Mutating a nanobody against an HTH dtxR-type domain-containing protein

The target is an HTH dtxR-type domain-containing protein from Bacillota.

Target sequence: MKLHASGEDYLEAILVLKKKLDMVRSVDVARHMGVSKPSVCVAVNTLKDGGFLTMDEDHLLHLTDVGREVAEKIYERHCFFTEQLIAAGVDPETAEVDACRIEHVISNESFERLKEAAFRNQESEISALSKAIKDKPIE

Starting nanobody sequence: DVQLVESGGGVVQPGGSLRLSCVASGYTSSSLSVGWYRQAPGKEREKVAHILFTGTTYYADSAKGRFTISRDESKNTVYLQMNSLRPEDTAAYYCRAFHFYTGEAYWGQGTLVTVSS

Folding the sequences together gives this model.
């Protein structure tokens, strides 16, 4: 199975496409993701049956509230892990590849705890810097 | 059937500017993560700038403040604006694209930049 053929990737792609296009069709998804139109057709039908998206009478794709929540979560995970990996010194291309893999397999609980831990580390660094500034010699 | 075509290289005096273009076919540029690399004679290829799938940009220390990478979705093109050029910027410049969803990577054939008086 290709890394990017999962239903979560399709929902993310539709989310991204809707930011750019008023009208998102299966052909737009196929071009964006680099997959065949028959593959998109199968994925769209599966996601419709699952309640993640709808297709209107003009064949335009729409995310349901549940579908949007999944798509936004995956996009957020991608951005978070890419940024963390690059900050750790990982090459940007490698970081995106690794983030793409992590974003689908991590539990929401683990992700939320990692975000909290990353935020606390930033607060600790700011606090330590503030203390160092106060300890500067008086001129 | 993806192709990357660079253009915009040439000869320029020190302090001058050039804008390199990397035009993609087969995918929209927004599904691509694109880096600009350069290779001077006798040296290893090095990344100078990168624009992620999300639009976030990163620069090598040698390029910071002088080079700007950007994306024009309507033209399916990624640019490298190079200002305040120096003789040490003389190199062959290449774009490399990584397609976020397929995992496939592509190189352009390169465009030459020469900075000399």
């Amino acid at each position: 199975m290709k890394l990017h053929a999962s239903g979560e990737d399709y929902l993310e792609a539709i989310l991204v496409l809707k930011k750019k296009l008023d009208m998102v069709r299966s052909v737009d998804v196929a071009r964006h993701m680099g997959v065949s139109k028959p593959s998109v057709c199968v994925a769209v039908n599966t996601l419709k049956d699952g309640g993640f998206l709808t297709m209107d009478e003009d064949h335009l794709l729409h995310l349901t509230d549940v579908g949007r929540e999944v798509a936004e979560k995956i996009y957020e995970r991608h951005c978070f892990f890419t940024e963390q990996l690059i900050a750790a010194g990982v090459d940007p291309e490698t970081a995106e590849v690794d983030a793409c893999r992590i974003e689908h397999v991590i539990s929401n609980e683990s992700f939320e705890r990692l975000k909290e831990a990353a935020f606390r580390n930033q607060e600790s660094e700011i606090s330590a810097l503030s203390k160092a500034i106060k300890d500067k010699p008086i001129e | 059937d993806v192709q990357l075509v660079e253009s915009g290289g040439g000869v320029v005096q020190p302090g001058g500017s050039l804008r390199l273009s990397c035009v993609a076919s087969g995918y929209t540029s927004s599904s691509l993560s694109v880096g600009w690399y350069r290779q001077a004679p006798g040296k290893e290829r090095e990344k100078v700038a990168h624009i992620l799938f999300t639009g976030t940009t990163y620069y090598a220390d040698s390029a910071k403040g002088r080079f700007t990478i950007s994306r024009d979705e309507s033209k399916n093109t990624v640019y490298l604006q190079m200002n305040s050029l120096r003789p040490e910027d003389t190199a062959a410049y290449y774009c490399r694209a990584f397609h976020f969803y397929t995992g496939e990577a592509y190189w352009g054939q390169g465009t030459l930049v020469t900075v000399s008086s």

All structures and binding changes here are computational predictions, not experimental observations.

1. The first mutant is Y58R, with the starting nanobody as the reference. Tyr58, in CDR2, rests against the target's Ile86 and Pro92. Computed binding is about the same, so the mutation is not kept. Arg58 holds on to Ile86 but not Pro92, and its long aliphatic stem probably replaces enough of the ring's packing.

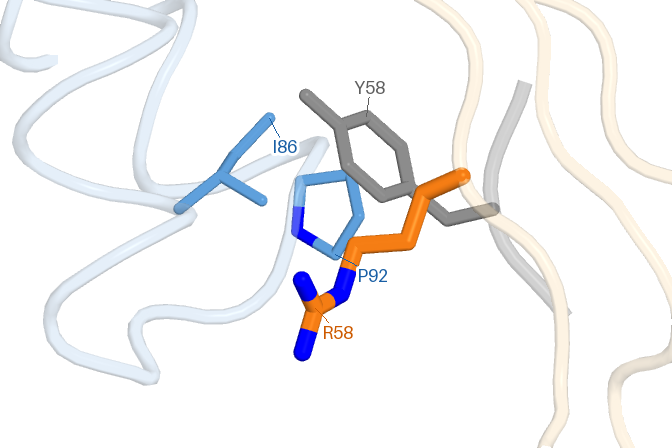
Y58R beside Ile86 and Pro92, with the old side chain in gray, the new one in orange and target residues in blue. These views use one predicted model apiece and draw its polar contacts as dashes; the text goes by what most predictions agree on, which may be fewer bonds.

2. R96Y/F98I changes two CDR3 residues: Arg96 forms a salt bridge with the target's Glu93, and Phe98 lies against Glu93 and Val97. The pair is computed to be neutral, and the reference stays. Ile98 keeps both contacts, while Tyr96 only grazes Glu93. The nanobody's Tyr37, Lys47 and His50 now engage that glutamate, which may make up for the lost bridge.

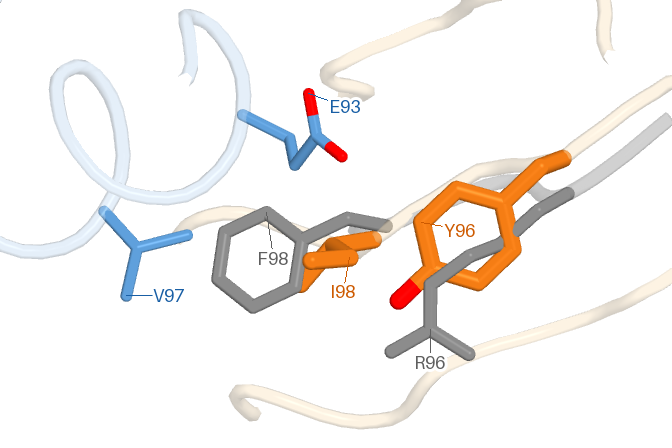
R96Y/F98I with the target's Glu93 and Val97.

3. Y58F/R96K removes the hydroxyl from the tyrosine next to the target's Ile86 and Pro92, and replaces the arginine paired with its Glu93. The mutant underperforms in silico by a wide margin and is dropped. No reliable binding pose emerges, so contacts cannot explain why two conservative changes cost so much.

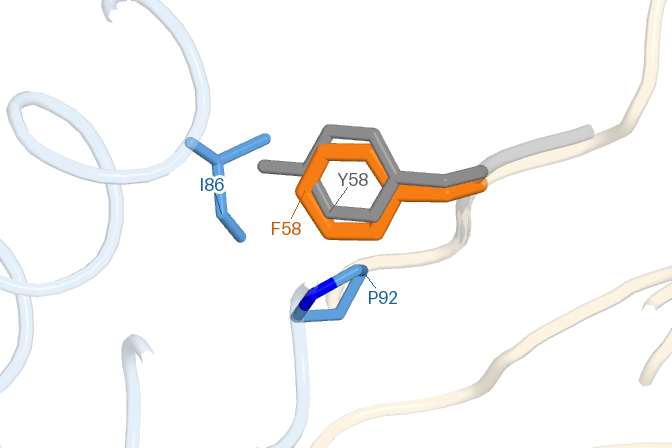
The Y58F site with the target's Ile86 and Pro92.

4. T28Y/R96S enlarges CDR1's Thr28, which touches the target's Arg31, and shortens Arg96, the partner of its Glu93. Computed binding goes far down, and neither mutation is kept. Again the complex cannot be modelled with confidence. Arg96 is the common suspect, but it is never mutated alone, and mutant 2 tolerates its loss.

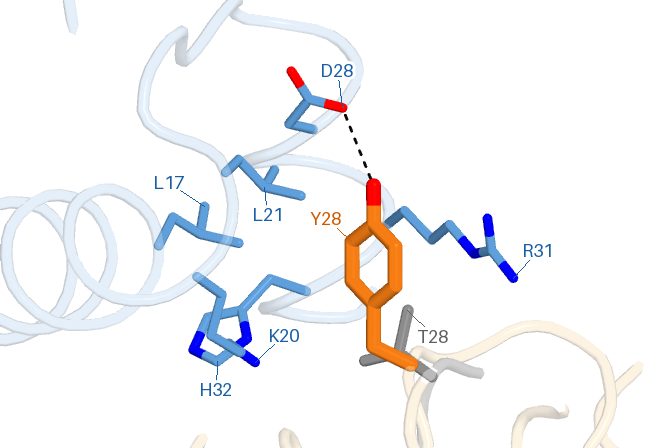
The T28Y site with target residues including Lys20, Asp28, Arg31 and His32.

5. T102N alters a CDR3 threonine that sits against Gly34 in a target loop. Predicted binding is essentially unchanged, so threonine stays. Asn102 only brushes the target's Met33 and Gly34, suggesting that close packing here contributes little.

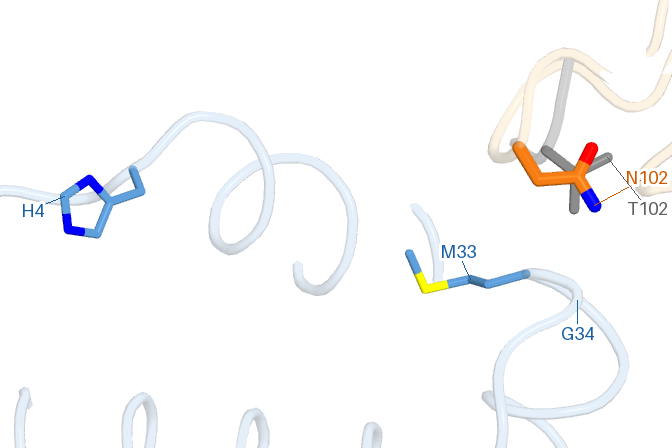
T102N near the target's His4, Met33 and Gly34.

6. F53W enlarges a CDR2 aromatic whose one steady contact is a backbone hydrogen bond to the target's Glu96. The mutation is predicted to boost binding and enters the reference. Trp53 keeps that bond, packs against the target's Glu12, Val16, His32, Tyr75 and His78, and hydrogen-bonds to His78. The larger indole, with its NH donor, appears to fill a partly polar pocket between helices that phenylalanine leaves open. This seems to outweigh the nanobody's Leu52 and Tyr58 losing touch with the target's Pro92.

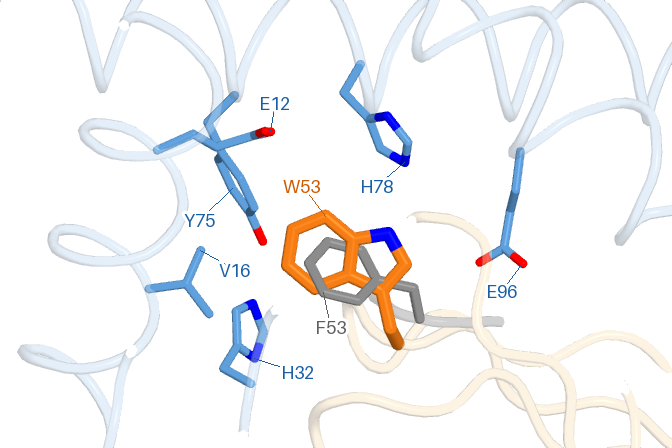
F53W among the target's Glu12, Val16, His32, Tyr75, His78 and Glu96.

7. Y58D/F98R puts charges in place of Tyr58, now touching the target's Ile86, and Phe98, which covers its Glu93 and Val97. The mutant roughly matches the reference in silico and is not adopted. Asp58 contacts Ile86 and Pro92, while Arg98 keeps Glu93 and trades Val97 for a salt bridge with the target's Glu96. Both changes may be harmless here, or they may cancel.

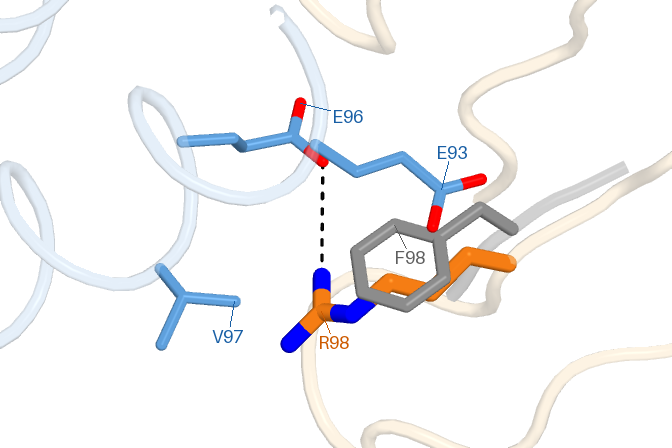
The F98R site with the target's Glu93, Glu96 and Val97.

8. S30E/T54P replaces Ser30 in CDR1, next to the target's Lys20, and Thr54 in CDR2, against its Tyr75 and Cys79. The combination is computed to be unfavorable and is discarded. Glu30 leaves Lys20 and merely skims the target's Leu17, Leu21 and His32. Pro54 keeps the threonine's contacts, but neighboring Trp53 now bonds to the target's His78 through its backbone instead of its side chain. Proline may distort the loop, though either mutation could be responsible.

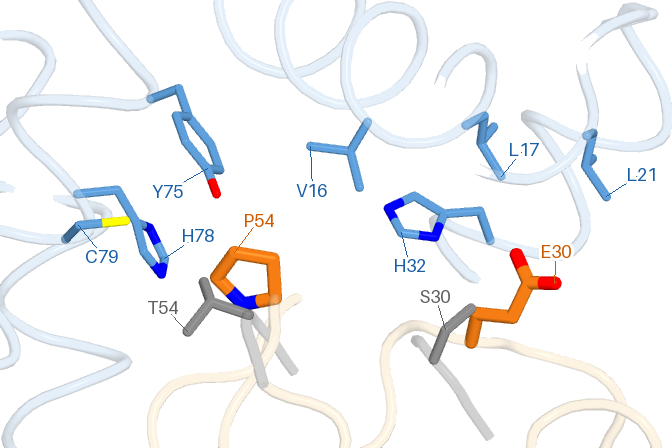
S30E/T54P with target residues including Leu17, His32, Tyr75, His78 and Cys79.

9. Y101F takes the hydroxyl off a CDR3 tyrosine that contacts the target's Asp9, His32 and Met33. Computed binding holds level, leaving the reference as it is. Phe101 retains Asp9 and Met33, so the hydroxyl and the His32 contact look dispensable.

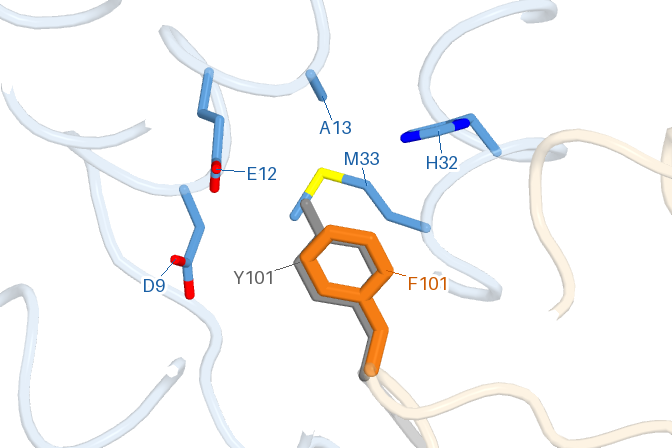
Y101F with target residues including Asp9, His32 and Met33.

10. W53Y/H99V changes Trp53, in the pocket by the target's His78, and CDR3's His99, which hydrogen-bonds to the backbone of the target's His32 and leans on Met33. No clear change in binding is predicted, and the reference stands. Tyr53 touches less of the pocket but hydrogen-bonds to the target's Glu12, while Val99 hardly reaches Met33. The nanobody's Tyr101 also gains a hydrogen bond to His32, so new polar contacts may offset the losses.

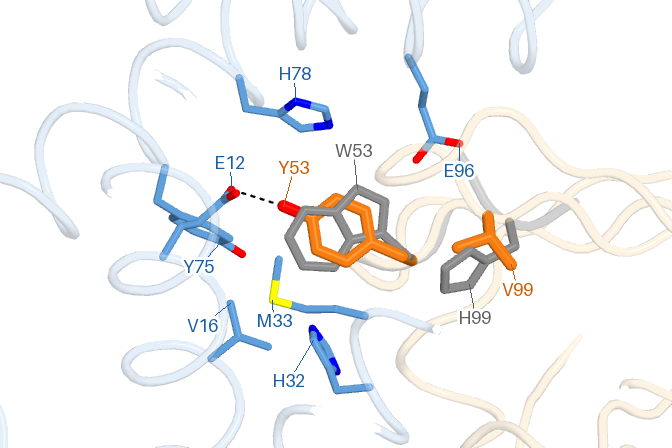
W53Y/H99V with target residues including Glu12, His32, Met33 and His78.

11. S29R/S30D charges two CDR1 serines. Ser29 has no steady target contact, and Ser30 touches the target's Lys20. This mutant outperforms the reference in silico and takes its place. Arg29 reaches the target's Gly34, while Asp30 forms a salt bridge with its Arg31 and packs against His32. An acid plausibly suits this basic patch, but the two contributions cannot be separated.

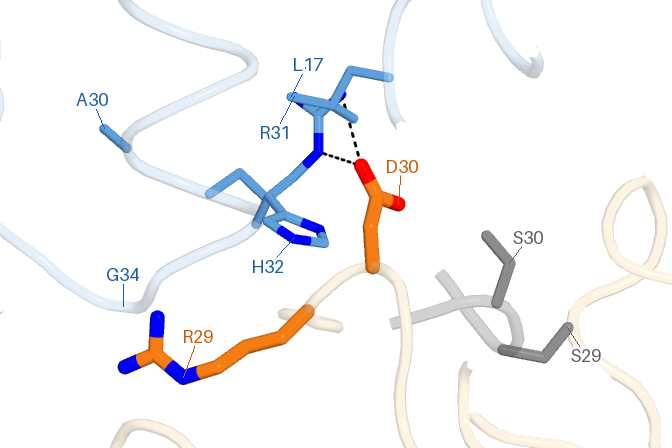
S29R/S30D near the target's Arg31, His32 and Gly34, with the old nanobody overlaid on the new pose.

12. F100R/Y101F alters adjacent CDR3 aromatics. Phe100 contacts the target's His78, Glu96 and Cys100, and Tyr101 its Asp9, His32 and Met33. Computed binding goes up, and both mutations join the reference. Arg100 keeps Cys100, forms a salt bridge with the target's Glu12 and hydrogen-bonds to His32, while Phe101 stays on Asp9 and Met33. Since Y101F alone is neutral in mutant 9, arginine is the likelier cause, satisfying polar groups that a phenyl ring cannot. Meanwhile, the nanobody's Asp30 loses its bridge to the target's Arg31.

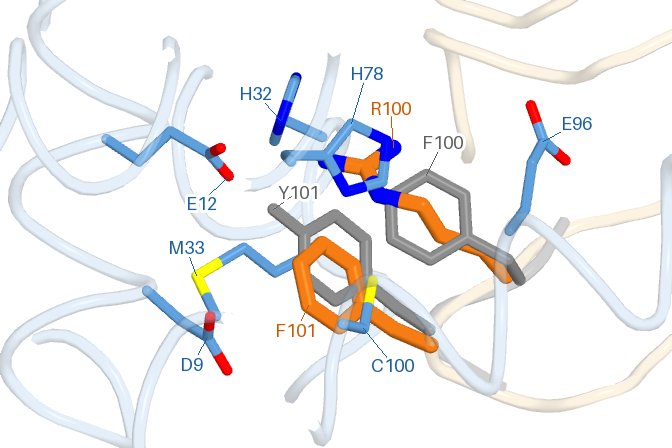
F100R/Y101F with target residues including Asp9, Glu12, His32, Met33 and Cys100.

13. D30S/E104P reverts Asp30, now only lightly touching the target's Leu17, Lys20 and His32, and replaces CDR3's Glu104, which has no steady contact. The pair is predicted to diminish binding and is not kept. Ser30 returns to Lys20, and Pro104 stays off the target. The contacts offer little explanation, though lost charge or a proline-constrained CDR3 could matter.

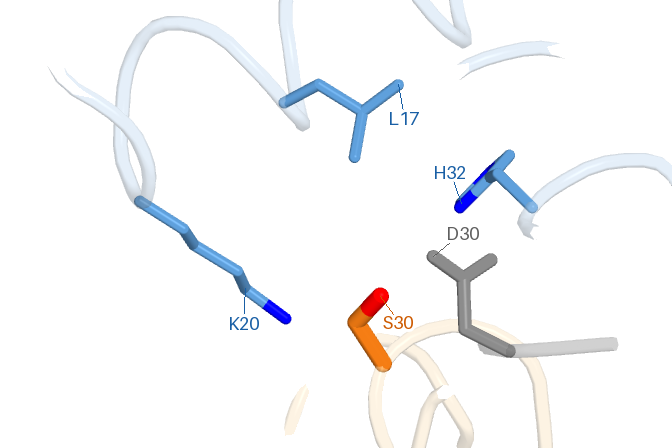
The D30S site near the target's Leu17, Lys20 and His32, with the old nanobody overlaid on the new pose.

14. H99A truncates the histidine that bonds to the backbone of the target's His32 and rests on Met33. Computed binding goes down, so histidine stays. Ala99 makes no steady contact, and Trp53 loses its packing against His32. The nanobody's Ser31 picks up a bond to that backbone, apparently without compensating. His99 thus seems useful, and its tolerated replacement in mutant 10 may depend on valine's greater bulk or the new bonds formed there.

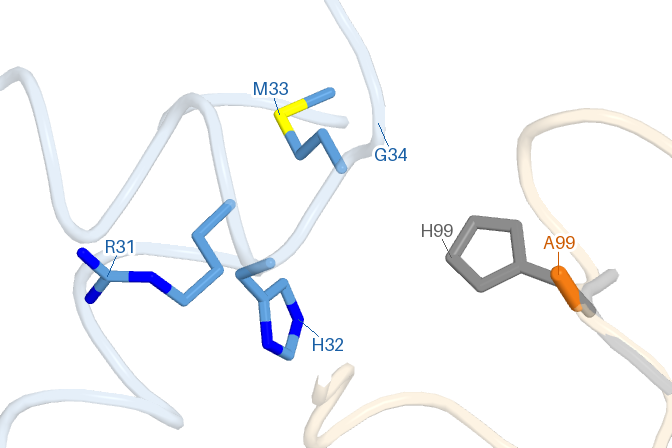
H99A beside the target's Arg31, His32, Met33 and Gly34.

15. D30F/L52P swaps Asp30, loosely placed near the target's Lys20, and CDR2's Leu52, which packs against its Thr82, Ile86 and Glu96. The mutant is computed to be strongly unfavorable and is dropped. Phe30 lies on Lys20, but Pro52 keeps only Glu96, and Trp53 loses its backbone bond to that residue. Proline probably both removes hydrophobic packing and disturbs the loop, although D30F may share the blame.

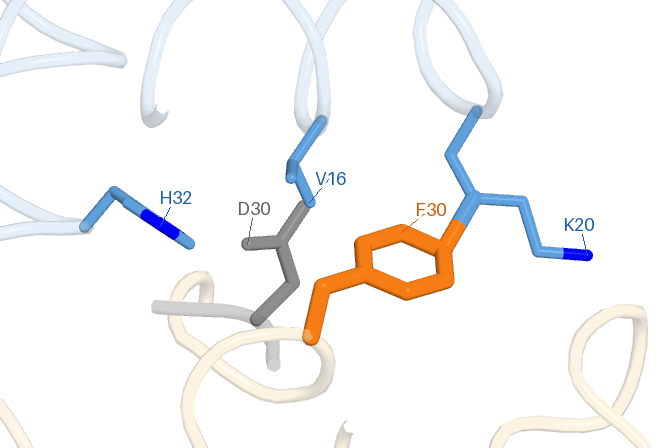
The D30F site near the target's Val16, Lys20 and His32, with the old nanobody overlaid on the new pose.

16. L52I/F98Y reshapes the leucine on the target's Thr82, Ile86 and Glu96, and adds a hydroxyl to the ring over its Glu93 and Val97. It underperforms in silico, and the reference is retained. Tyr98 keeps both contacts, whereas Ile52 loses Thr82 and Ile86, as proline does. Trp53 also slips off the target's His32. Leucine's shape may be what reaches that helix face, but neither mutation is isolated.

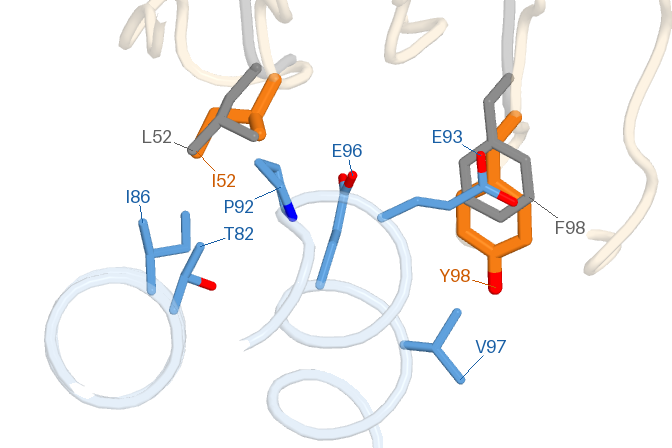
L52I/F98Y with target residues including Thr82, Ile86, Glu93 and Val97.

17. F98R, this time alone, replaces the ring against the target's Glu93 and Val97. It is predicted to diminish binding and is left out. Arg98 touches both residues but lacks the bridge to the target's Glu96 seen in mutant 7. Leu52 loses the target's Ile86 and Trp53 its His32, which may outweigh gains such as a salt bridge from Arg100 to the target's Glu103. Nearby acids do not guarantee that an arginine helps.

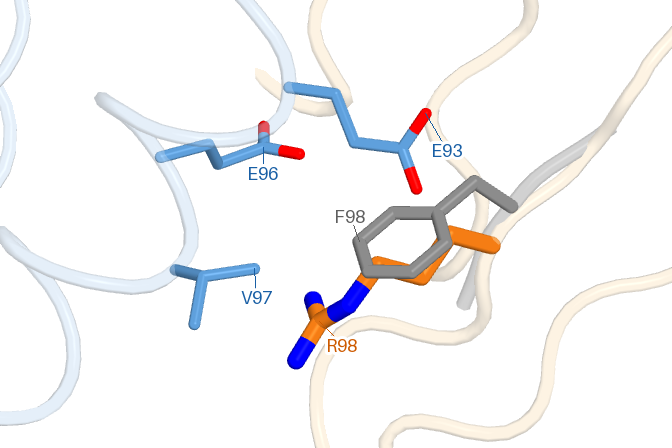
F98R with the target's Glu93, Glu96 and Val97.

18. Y58K/F101Y replaces Tyr58, on the target's Ile86, and restores the hydroxyl to Phe101, on its Asp9 and Met33. Computed binding goes down sharply, and the mutant is set aside. Lys58 forms a salt bridge with the target's Glu83 and touches Ile86 and Pro92, while Tyr101 regains the target's His32. However, Leu52 loses the target's Thr82, and Trp53 loses His32. These shifts hardly explain so large a drop, particularly as Y58R and Y101F are each neutral in earlier backgrounds.

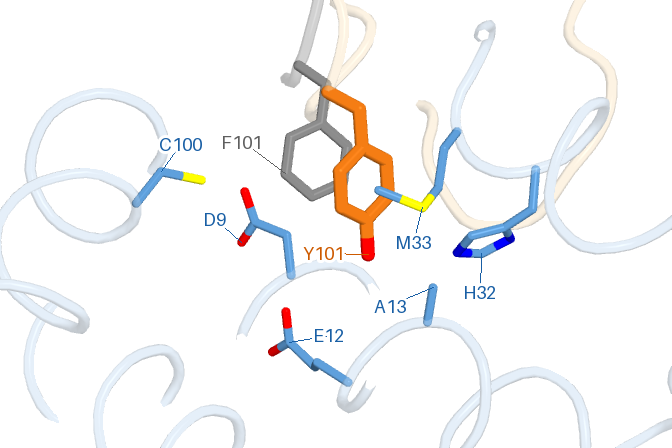
The F101Y site with target residues including Asp9, Glu12, His32 and Met33.

The best design overall is mutant 12, which carries S29R/S30D/F53W/F100R/Y101F. It far outperforms the starting nanobody in silico, and its interface is predicted with confidence.

Final nanobody sequence: DVQLVESGGGVVQPGGSLRLSCVASGYTRDSLSVGWYRQAPGKEREKVAHILWTGTTYYADSAKGRFTISRDESKNTVYLQMNSLRPEDTAAYYCRAFHRFTGEAYWGQGTLVTVSS

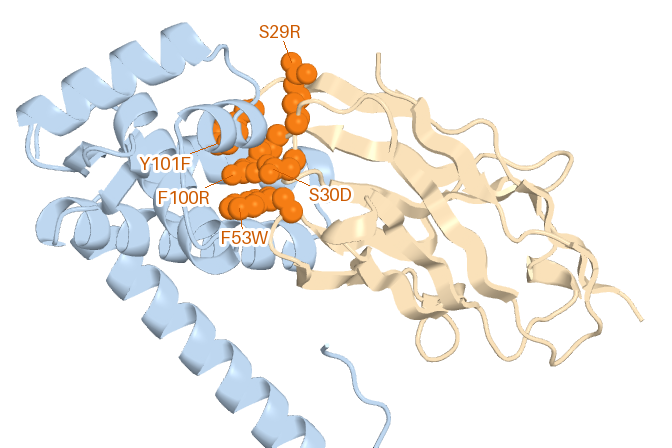
The final complex, with the target in pale blue, the nanobody in pale orange and side chains that differ from the start as orange spheres.

For this target, the predictions favor an interface carried by CDR2 and CDR3. Position 53 wants a large aromatic that can hydrogen-bond in the pocket lined by the target's Glu12, Val16, His32, Tyr75 and His78. Tryptophan has the clearest support, with tyrosine a possible alternative. Beside it, leucine at 52 covers the target's Thr82 and Ile86. In CDR3, the predictions favor arginine at 100 to pair with the target's Glu12, histidine at 99 to bond to its His32 backbone, a hydrophobic residue at 98 over its Val97, and phenylalanine at 101 against its Met33. Arg96, paired with the target's Glu93, is safest left alone. In CDR1, Arg29 and Asp30 are favored together, although neither keeps a firm contact in the final model.

The changes to avoid are alanine at 99 and arginine alone at 98. Prolines at 52, 54 or 104, isoleucine at 52 and lysine at 58 also deserve caution, though each appears only alongside another mutation. Several mutants predicted to be unfavorable gain contacts while loosening those of Leu52 or Trp53, so check that any new salt bridge or hydrogen bond leaves these two residues seated.